The target is a Tol-pal system-associated acyl-CoA thioesterase from a Halieaceae bacterium. The site combines exposed strands, neighbouring helices and a loop, and it is met by the strands of a 64-residue minibinder.

Target sequence: MTTEFSLPIRVYIEDTDAGGIVYYVNYLKYLERSRTELMRTFGLERAAISDKGWMFVVSDLSLTYRQPARLDDQVEATARISAVGGATIDFAQTVRRGEAMLVEGNIQIACVTSDTGRAKRLDPTLRAQLEATLVVKEDMT

Starting binder: SGPPIMKAFLVEYLAEEEDKVIEALKEEYGDKLRELYKYFTLPIRDKDGKKRLLSSFVVVYEEN

Structure prediction before any mutation:
């Protein structure tokens, strides 16, 4: 099992509809925060990337919403790197409330140049760091 | 007979084609289409160097 980053989030009233459940779109914001904090551990702060004239954008997304989060819940937004391409990073992501799976799915981000939107290949050192998180512990039996 | 499952995916399109994309999504999903959330707009250049706007929706729909 690869390393999974987890970000605790309190559901506030601004995230919820009149019935007290989180709008579908706001789960995307929770998941984005989790990805942003995971990428920060690789030195990929969003301001620093923007200063270099490139950025990450979501290029593919597939989510399943199983159960709602509600006002005052504390949930965990998780992110695990599941694949690394030439210009892309794939994440397996969830939103959980304790053992309950609320949302799960896969999100791909692509590195692009800010001025043209063209794909930009990941720096080789960064690619190696990301690929290192894909190592799975082997059982010795 | 469990509760309905909601799913989401991303659709990218050139901004001038937005109305066509909305119409196609409504035709394909009908009553099962729950939300269209405009996600990002990104200035790009096509192969000829012409400026375009790439837009996207996150589409939320009911599966079965």
């Amino acid at each position: 099992m690869t390393t999974e980053f987890s970000l605790p989030i309190r559901v506030y009233i601004e995230d919820t509809d009149a019935g007290g459940i989180v709008y579908y779109v706001n789960y995307l914001k929770y998941l984005e925060r989790s990805r942003t904090e995971l990428m920060r551990t690789f030195g990929l702060e969003r301001a620093a990337i923007s200063d270099k004239g490139w950025m990450f954008v979501v290029s593919d997304l597939s989510l399943t919403y199983r159960q709602p989060a509600r006002l005052d819940d504390q949930v965990e937004a998780t992110a695990r790197i599941s694949a690394v391409g030439g210009a892309t990073i794939d994440f397996a992501q969830t939103v959980r409330r304790g053992e309950a799976m609320l949302v799960e799915g896969n999100i791909q981000i692509a590195c692009v140049t800010s001025d043209t939107g063209r794909a930009k290949r990941l720096d080789p050192t960064l690619r190696a760091q990301l690929e290192a998180t894909l190592v799975v512990k082997e059982d010795m039996t | 007979s469990g509760p309905p499952i909601m799913k989401a995916f991303l659709v990218e399109y050139l901004a001038e084609e937005e109305d066509k994309v909305i119409e196609a999504l409504k035709e394909e999903y009908g009553d099962k289409l729950r939300e269209l959330y405009k996600y990002f707009t990104l200035p790009i250049r096509d192969k000829d160097g012409k400026k375009r706007l790439l837009s996207s929706f996150v589409v939320v729909y009911e599966e079965n």

Every structure and binding outcome here is computed, and none is measured. Each mutant is built on the best design so far, called the reference, and compared with it. Replacements are always in the binder.

## Mutant 1

Q: In the binder's first strand, Phe9 grazes target Leu61 and Leu10 rests on target Val58 and Ser59. In its second, Ile44 lies against target Thr116 and Gly117. Which direction does predicted binding move with p.Phe9Tyr + p.Leu10Tyr + p.Ile44Tyr?

A: Sharply downward. Tyr10 hydrogen-bonds to the target's Val58 backbone and reaches Asp60 and Leu61, while Tyr44 only brushes target Thr116. Poorer loop packing may contribute, but no single replacement can be blamed.

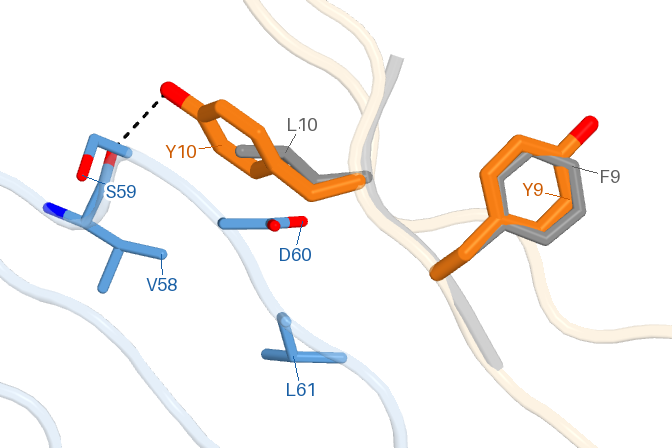
The p.Leu10Tyr + p.Phe9Tyr replacements by target Val58 to Leu61, with old side chains gray, new ones orange and target residues blue. Only one of the repeated predictions is pictured each time, with dashes for its possible hydrogen bonds; a bond that most other predictions lack is treated as absent in the text.

## Mutant 2

Q: Second-strand Tyr37 leans on Val25 in a target helix. Could p.Tyr37Leu cost the binder some of its grip?

A: No, the predicted grip stays much as before. Leu37 meets target Tyr24 and Val25, suggesting that this contact needs no aromatic ring. The starting design remains the reference.

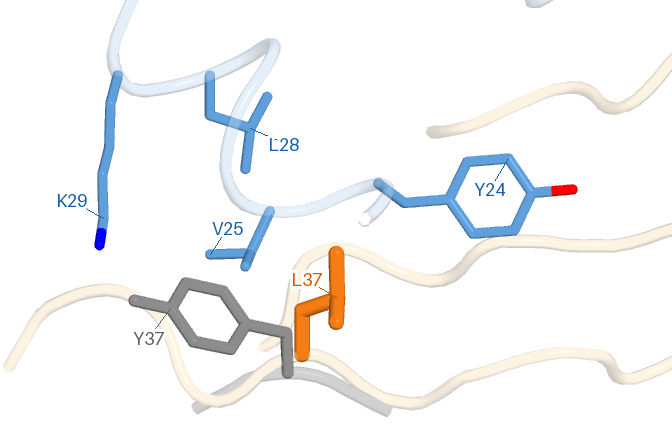
The p.Tyr37Leu replacement near target Tyr24, Val25, Leu28 and Lys29.

## Mutant 3

Q: First-strand Ala8 pairs backbones with target Leu63 and touches target Tyr65. Does p.Ala8Leu strengthen or weaken the modelled complex?

A: It weakens it greatly. Leu8 keeps those contacts and adds packing against target Leu61 and Leu63, but binder Val60 loses target Tyr65, and binder Ile44 loses target Thr116. The extra bulk probably disturbs a close fit.

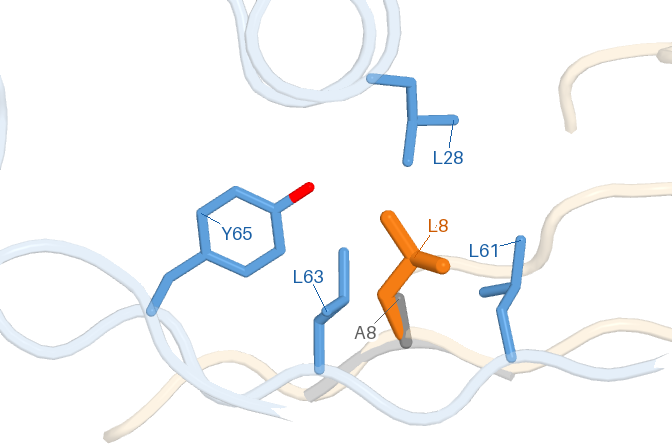
The p.Ala8Leu replacement among target Leu28, Leu61, Leu63 and Tyr65.

## Mutant 4

Q: Second-strand Phe40 hardly reaches target Val58. Does p.Phe40Gln bring stronger binding than the reference has?

A: Yes, stronger binding is predicted, and this mutant becomes the reference. Gln40 hydrogen-bonds to the backbone of target Val58, and binder Leu42 gains contact with target Val57. The amide plausibly satisfies an exposed backbone group, which phenylalanine cannot do.

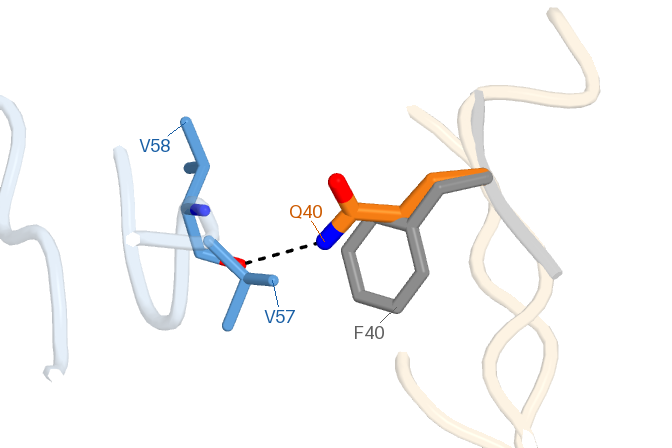
The p.Phe40Gln replacement beside target Val57 and Val58.

## Mutant 5

Q: Binder Tyr37 now touches target Val25 and Leu28, Gln40 bonds to target Val58, and Ile44 covers target Thr116 and Gly117. Which way does predicted binding move with p.Tyr37Phe + p.Gln40Glu + p.Ile44Ala?

A: Downward. Phe37 keeps the helix contacts and adds target Tyr24, but Glu40 loses the hydrogen bond and Ala44 scarcely reaches the loop. Either loss could matter: charged glutamate cannot donate a hydrogen bond, and alanine offers little surface.

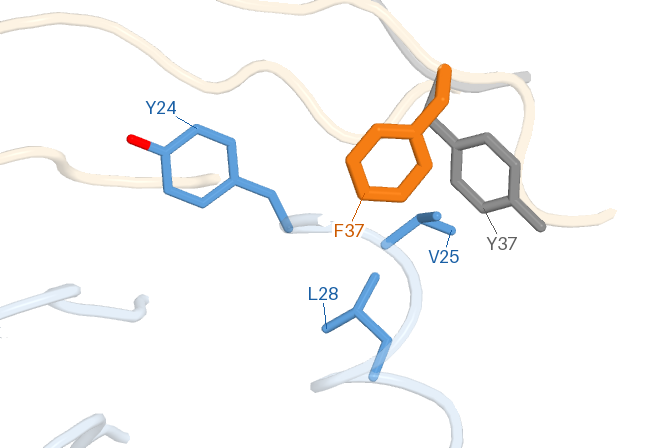
The p.Tyr37Phe replacement against target Tyr24, Val25 and Leu28.

## Mutant 6

Q: Binder Ala8 still bonds to target Leu63 and sits against target Tyr65. Could p.Ala8Thr cost some grip?

A: Yes, the predicted grip loosens greatly. Thr8 adds a hydrogen bond to the target's Leu63 backbone, yet binder Val60 again loses target Tyr65. Since both polar and nonpolar replacements fare badly, size is the likely problem.

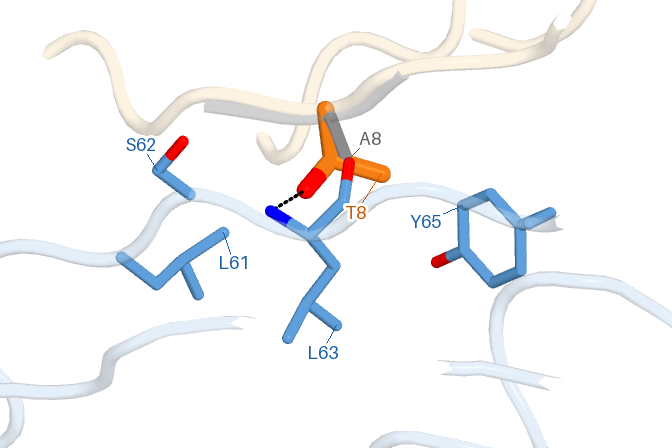
The p.Ala8Thr replacement near target Leu61, Ser62, Leu63 and Tyr65.

## Mutant 7

Q: Binder Leu10 spans target Val58 to Asp60, Tyr37 meets target Val25 and Leu28, and second-strand Leu42 touches target Met55 and Val57. Does p.Leu10Met + p.Tyr37Glu + p.Leu42Tyr strengthen or weaken the modelled complex?

A: It does neither. Met10 trades target Asp60 for Leu61, Glu37 retains only target Val25, and Tyr42 adds target Gly117. Binder Glu35 gains hydrogen bonds to the helix backbone while the binder's third strand loses packing, so gains and losses may cancel.

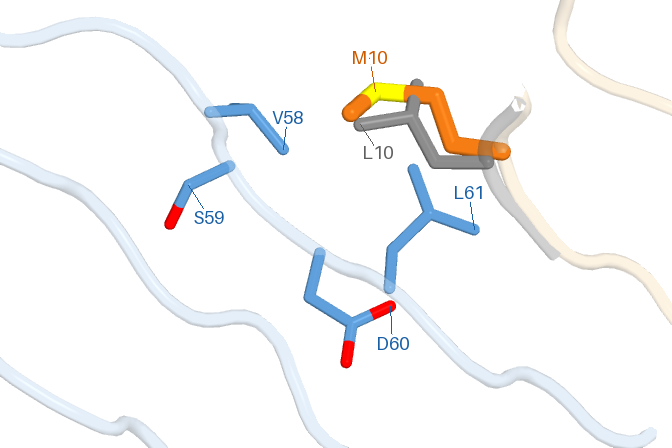
The p.Leu10Met replacement along target Val58 to Leu61.

## Mutant 8

Q: Binder Gln40 hydrogen-bonds to the target's Val58 backbone. Does p.Gln40Trp bring stronger binding?

A: No, predicted binding roughly matches the reference, so Gln40 stays. Trp40, whose ring NH is also a donor, preserves the bond and presses against target Val58. Binder Leu42 loses target Met55 and Val57, perhaps offsetting that gain.

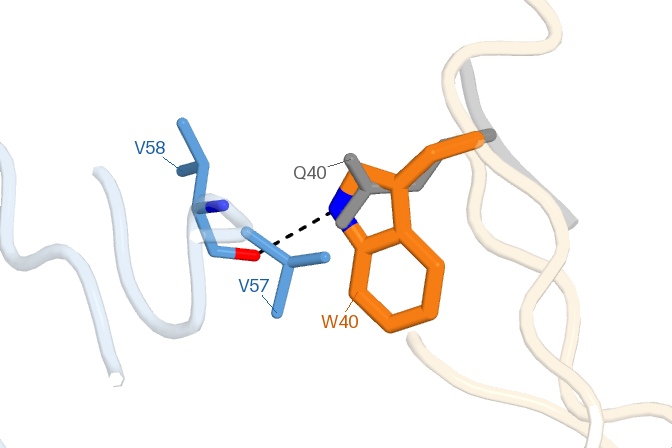
The p.Gln40Trp replacement beside target Val57 and Val58.

## Mutant 9

Q: Second-strand Arg45 touches target Thr116 and pairs with its backbone. Which direction does predicted binding move with p.Arg45Ile?

A: It stays essentially flat. Ile45 makes the same contacts, suggesting that the backbone matters more here than the charge.

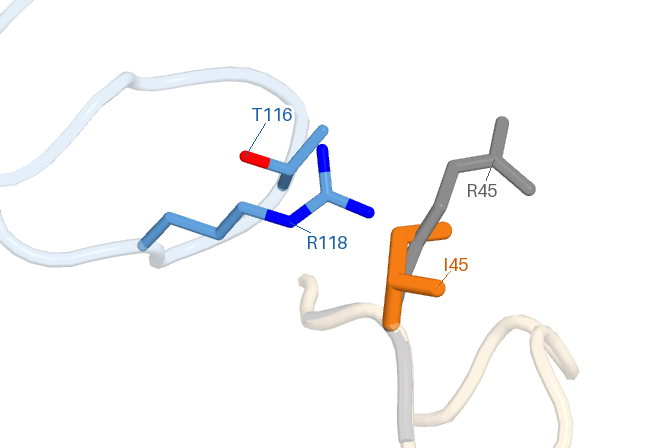
The p.Arg45Ile replacement near target Thr116 and Arg118.

## Mutant 10

Q: Second-strand Glu35 skims target Tyr24 and Val25. Could p.Glu35Met loosen the binder's grip?

A: No, the computed grip is about the same. Met35 settles against target Tyr23, Tyr24 and Val25, while binder Ala8 loses target Tyr65, possibly an even trade.

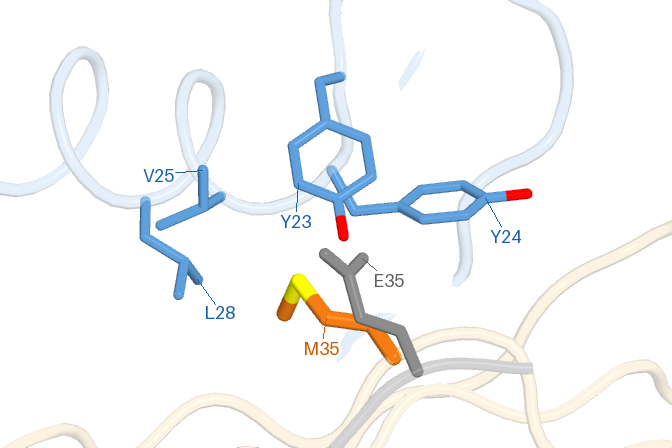
The p.Glu35Met replacement by target Tyr23, Tyr24, Val25 and Leu28.

## Mutant 11

Q: Ile5, in a binder loop, brushes target Thr64 and Tyr65. Leu10 spans target Val58 to Asp60, and Gln40 bonds to target Val58. Does p.Ile5Tyr + p.Leu10Ile + p.Gln40Tyr strengthen or weaken the modelled complex?

A: It weakens it severely. Tyr5 has no lasting target contact, Ile10 exchanges target Ser59 for Leu61, and Tyr40 keeps the hydrogen bond while adding packing. Binder Tyr39 loses target Leu28. These modest shifts do not readily explain so large a drop.

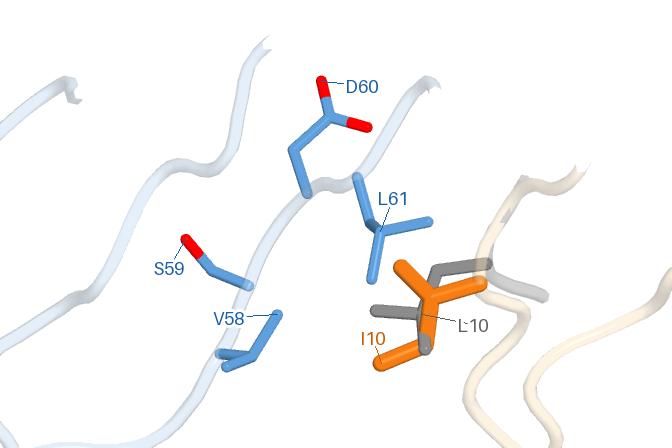
The p.Leu10Ile replacement along target Val58 to Leu61.

## Mutant 12

Q: First-strand Glu12 grazes target Val58 and Ser59, Gln40 bonds to target Val58, and third-strand Lys51 makes no persistent target contact. Does p.Glu12Lys + p.Gln40Trp + p.Lys51Arg bring stronger binding?

A: Yes, stronger binding is predicted, and all three replacements enter the reference. Lys12 hydrogen-bonds to the target's Ser59 backbone, Trp40 bonds to and rests on target Val58, and Arg51 still lacks a target partner. Trp40 alone makes little difference, so the lysine's new bond is a plausible contributor, though its effect is not isolated.

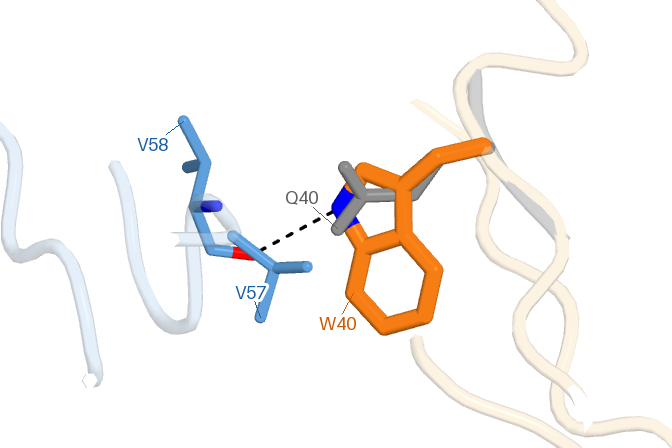
The p.Gln40Trp replacement with target Val57 and Val58.

## Mutant 13

Q: Second-strand Tyr39 lies against target Val58. Which way does predicted binding move with p.Tyr39Phe?

A: It holds about level. Phe39 keeps that contact, so the hydroxyl appears dispensable.

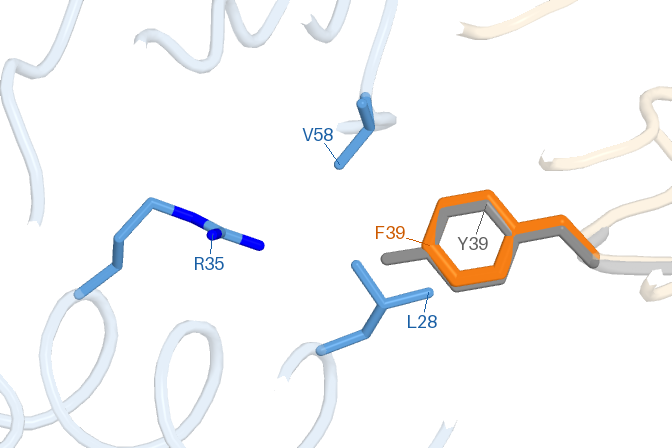
The p.Tyr39Phe replacement among target Leu28, Arg35 and Val58.

## Mutant 14

Q: In the current reference, Glu35 only brushes target Tyr24. Could p.Glu35Met cost some grip in this setting?

A: No, the predicted grip hardly changes. Met35 contacts target Tyr24 and Val25, and binder Lys7 hydrogen-bonds to target Thr64. Binder Ala8 again loses target Tyr65, which may balance those additions.

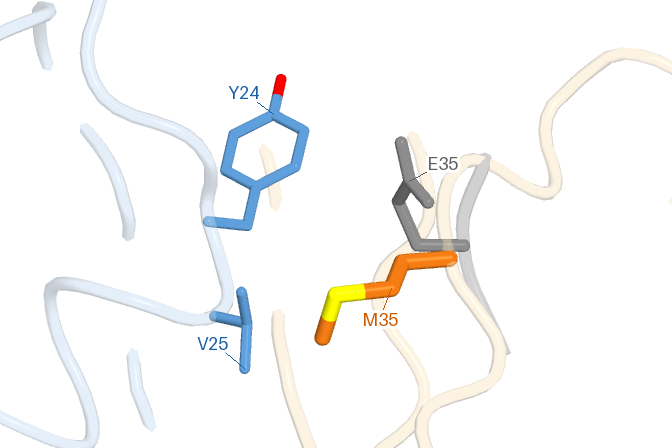
The p.Glu35Met replacement beside target Tyr24 and Val25.

## Mutant 15

Q: Binder Glu35 carries a negative charge at the edge of target Tyr24. Does reversing it with p.Glu35Lys strengthen or weaken the modelled complex?

A: Neither, to any clear degree. Lys35 touches that tyrosine just as lightly, so charge seems unimportant here.

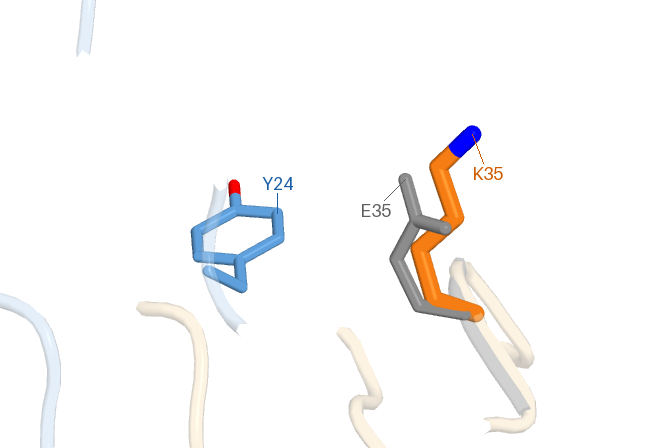
The p.Glu35Lys replacement near target Tyr24.

## Mutant 16

Q: Binder Glu35 only just reaches target Tyr24. Does shortening it with p.Glu35Asp bring stronger binding?

A: No, expected binding is on a par with the reference. Asp35 keeps the same glancing contact, consistent with a tolerant, peripheral position.

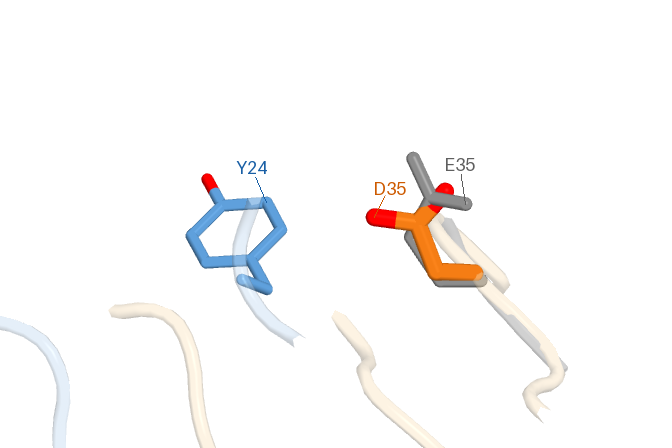
The p.Glu35Asp replacement near target Tyr24.

## Mutant 17

Q: Binder Leu10 now covers target Val58 through Leu61. Which direction does predicted binding move with p.Leu10Met?

A: It stays roughly flat. Met10 covers the same stretch, probably because its flexible, nonpolar side chain is close to leucine in size.

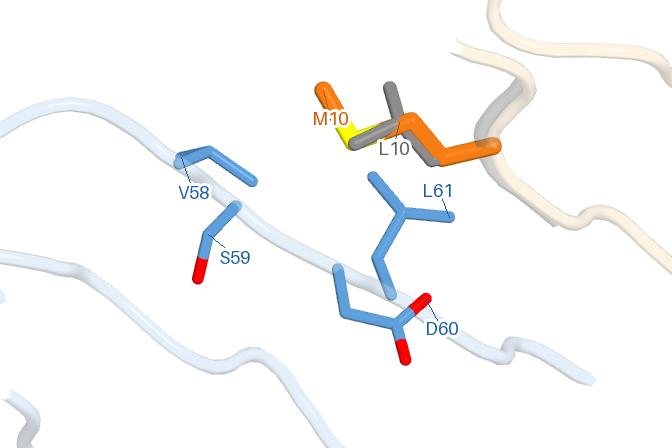
The p.Leu10Met replacement against target Val58, Ser59, Asp60 and Leu61.

## The resulting design

The best design overall is mutant 12, which differs from the start by p.Glu12Lys + p.Phe40Trp + p.Lys51Arg. It is predicted to bind better than the start, and its interface is modelled with confidence.

Final binder: SGPPIMKAFLVKYLAEEEDKVIEALKEEYGDKLRELYKYWTLPIRDKDGKRRLLSSFVVVYEEN

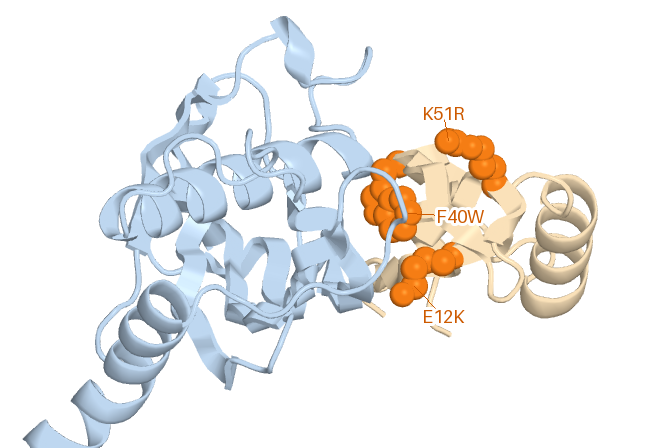
The whole final complex, with the target pale blue, the binder pale orange and side chains that differ from the start as orange spheres.

The predictions favor a binder anchored by backbone hydrogen bonds from positions 6, 8 and 45 to target Tyr65, Leu63 and Thr116, respectively. Nonpolar packing surrounds these anchors. Binder Met6 and Val60 meet target Tyr24 and Tyr65, binder Val58 meets target Leu28 and Leu61, and binder Ile44 meets the target loop. Leucine or methionine at position 10 and an aromatic ring at 39 cover target Val58.

They also favor a hydrogen-bond donor at position 40, glutamine or tryptophan, facing the target's Val58 backbone, and possibly lysine at 12 facing that of Ser59. Binder positions 35, 37 and 45 tolerate quite different side chains.

Above all, the predictions favor keeping alanine at position 8 and avoiding leucine or threonine there, even though both add contacts. Tyrosine or isoleucine at 10 and tyrosine or alanine at 44 also deserve caution, with less certainty, because they appear only alongside other replacements.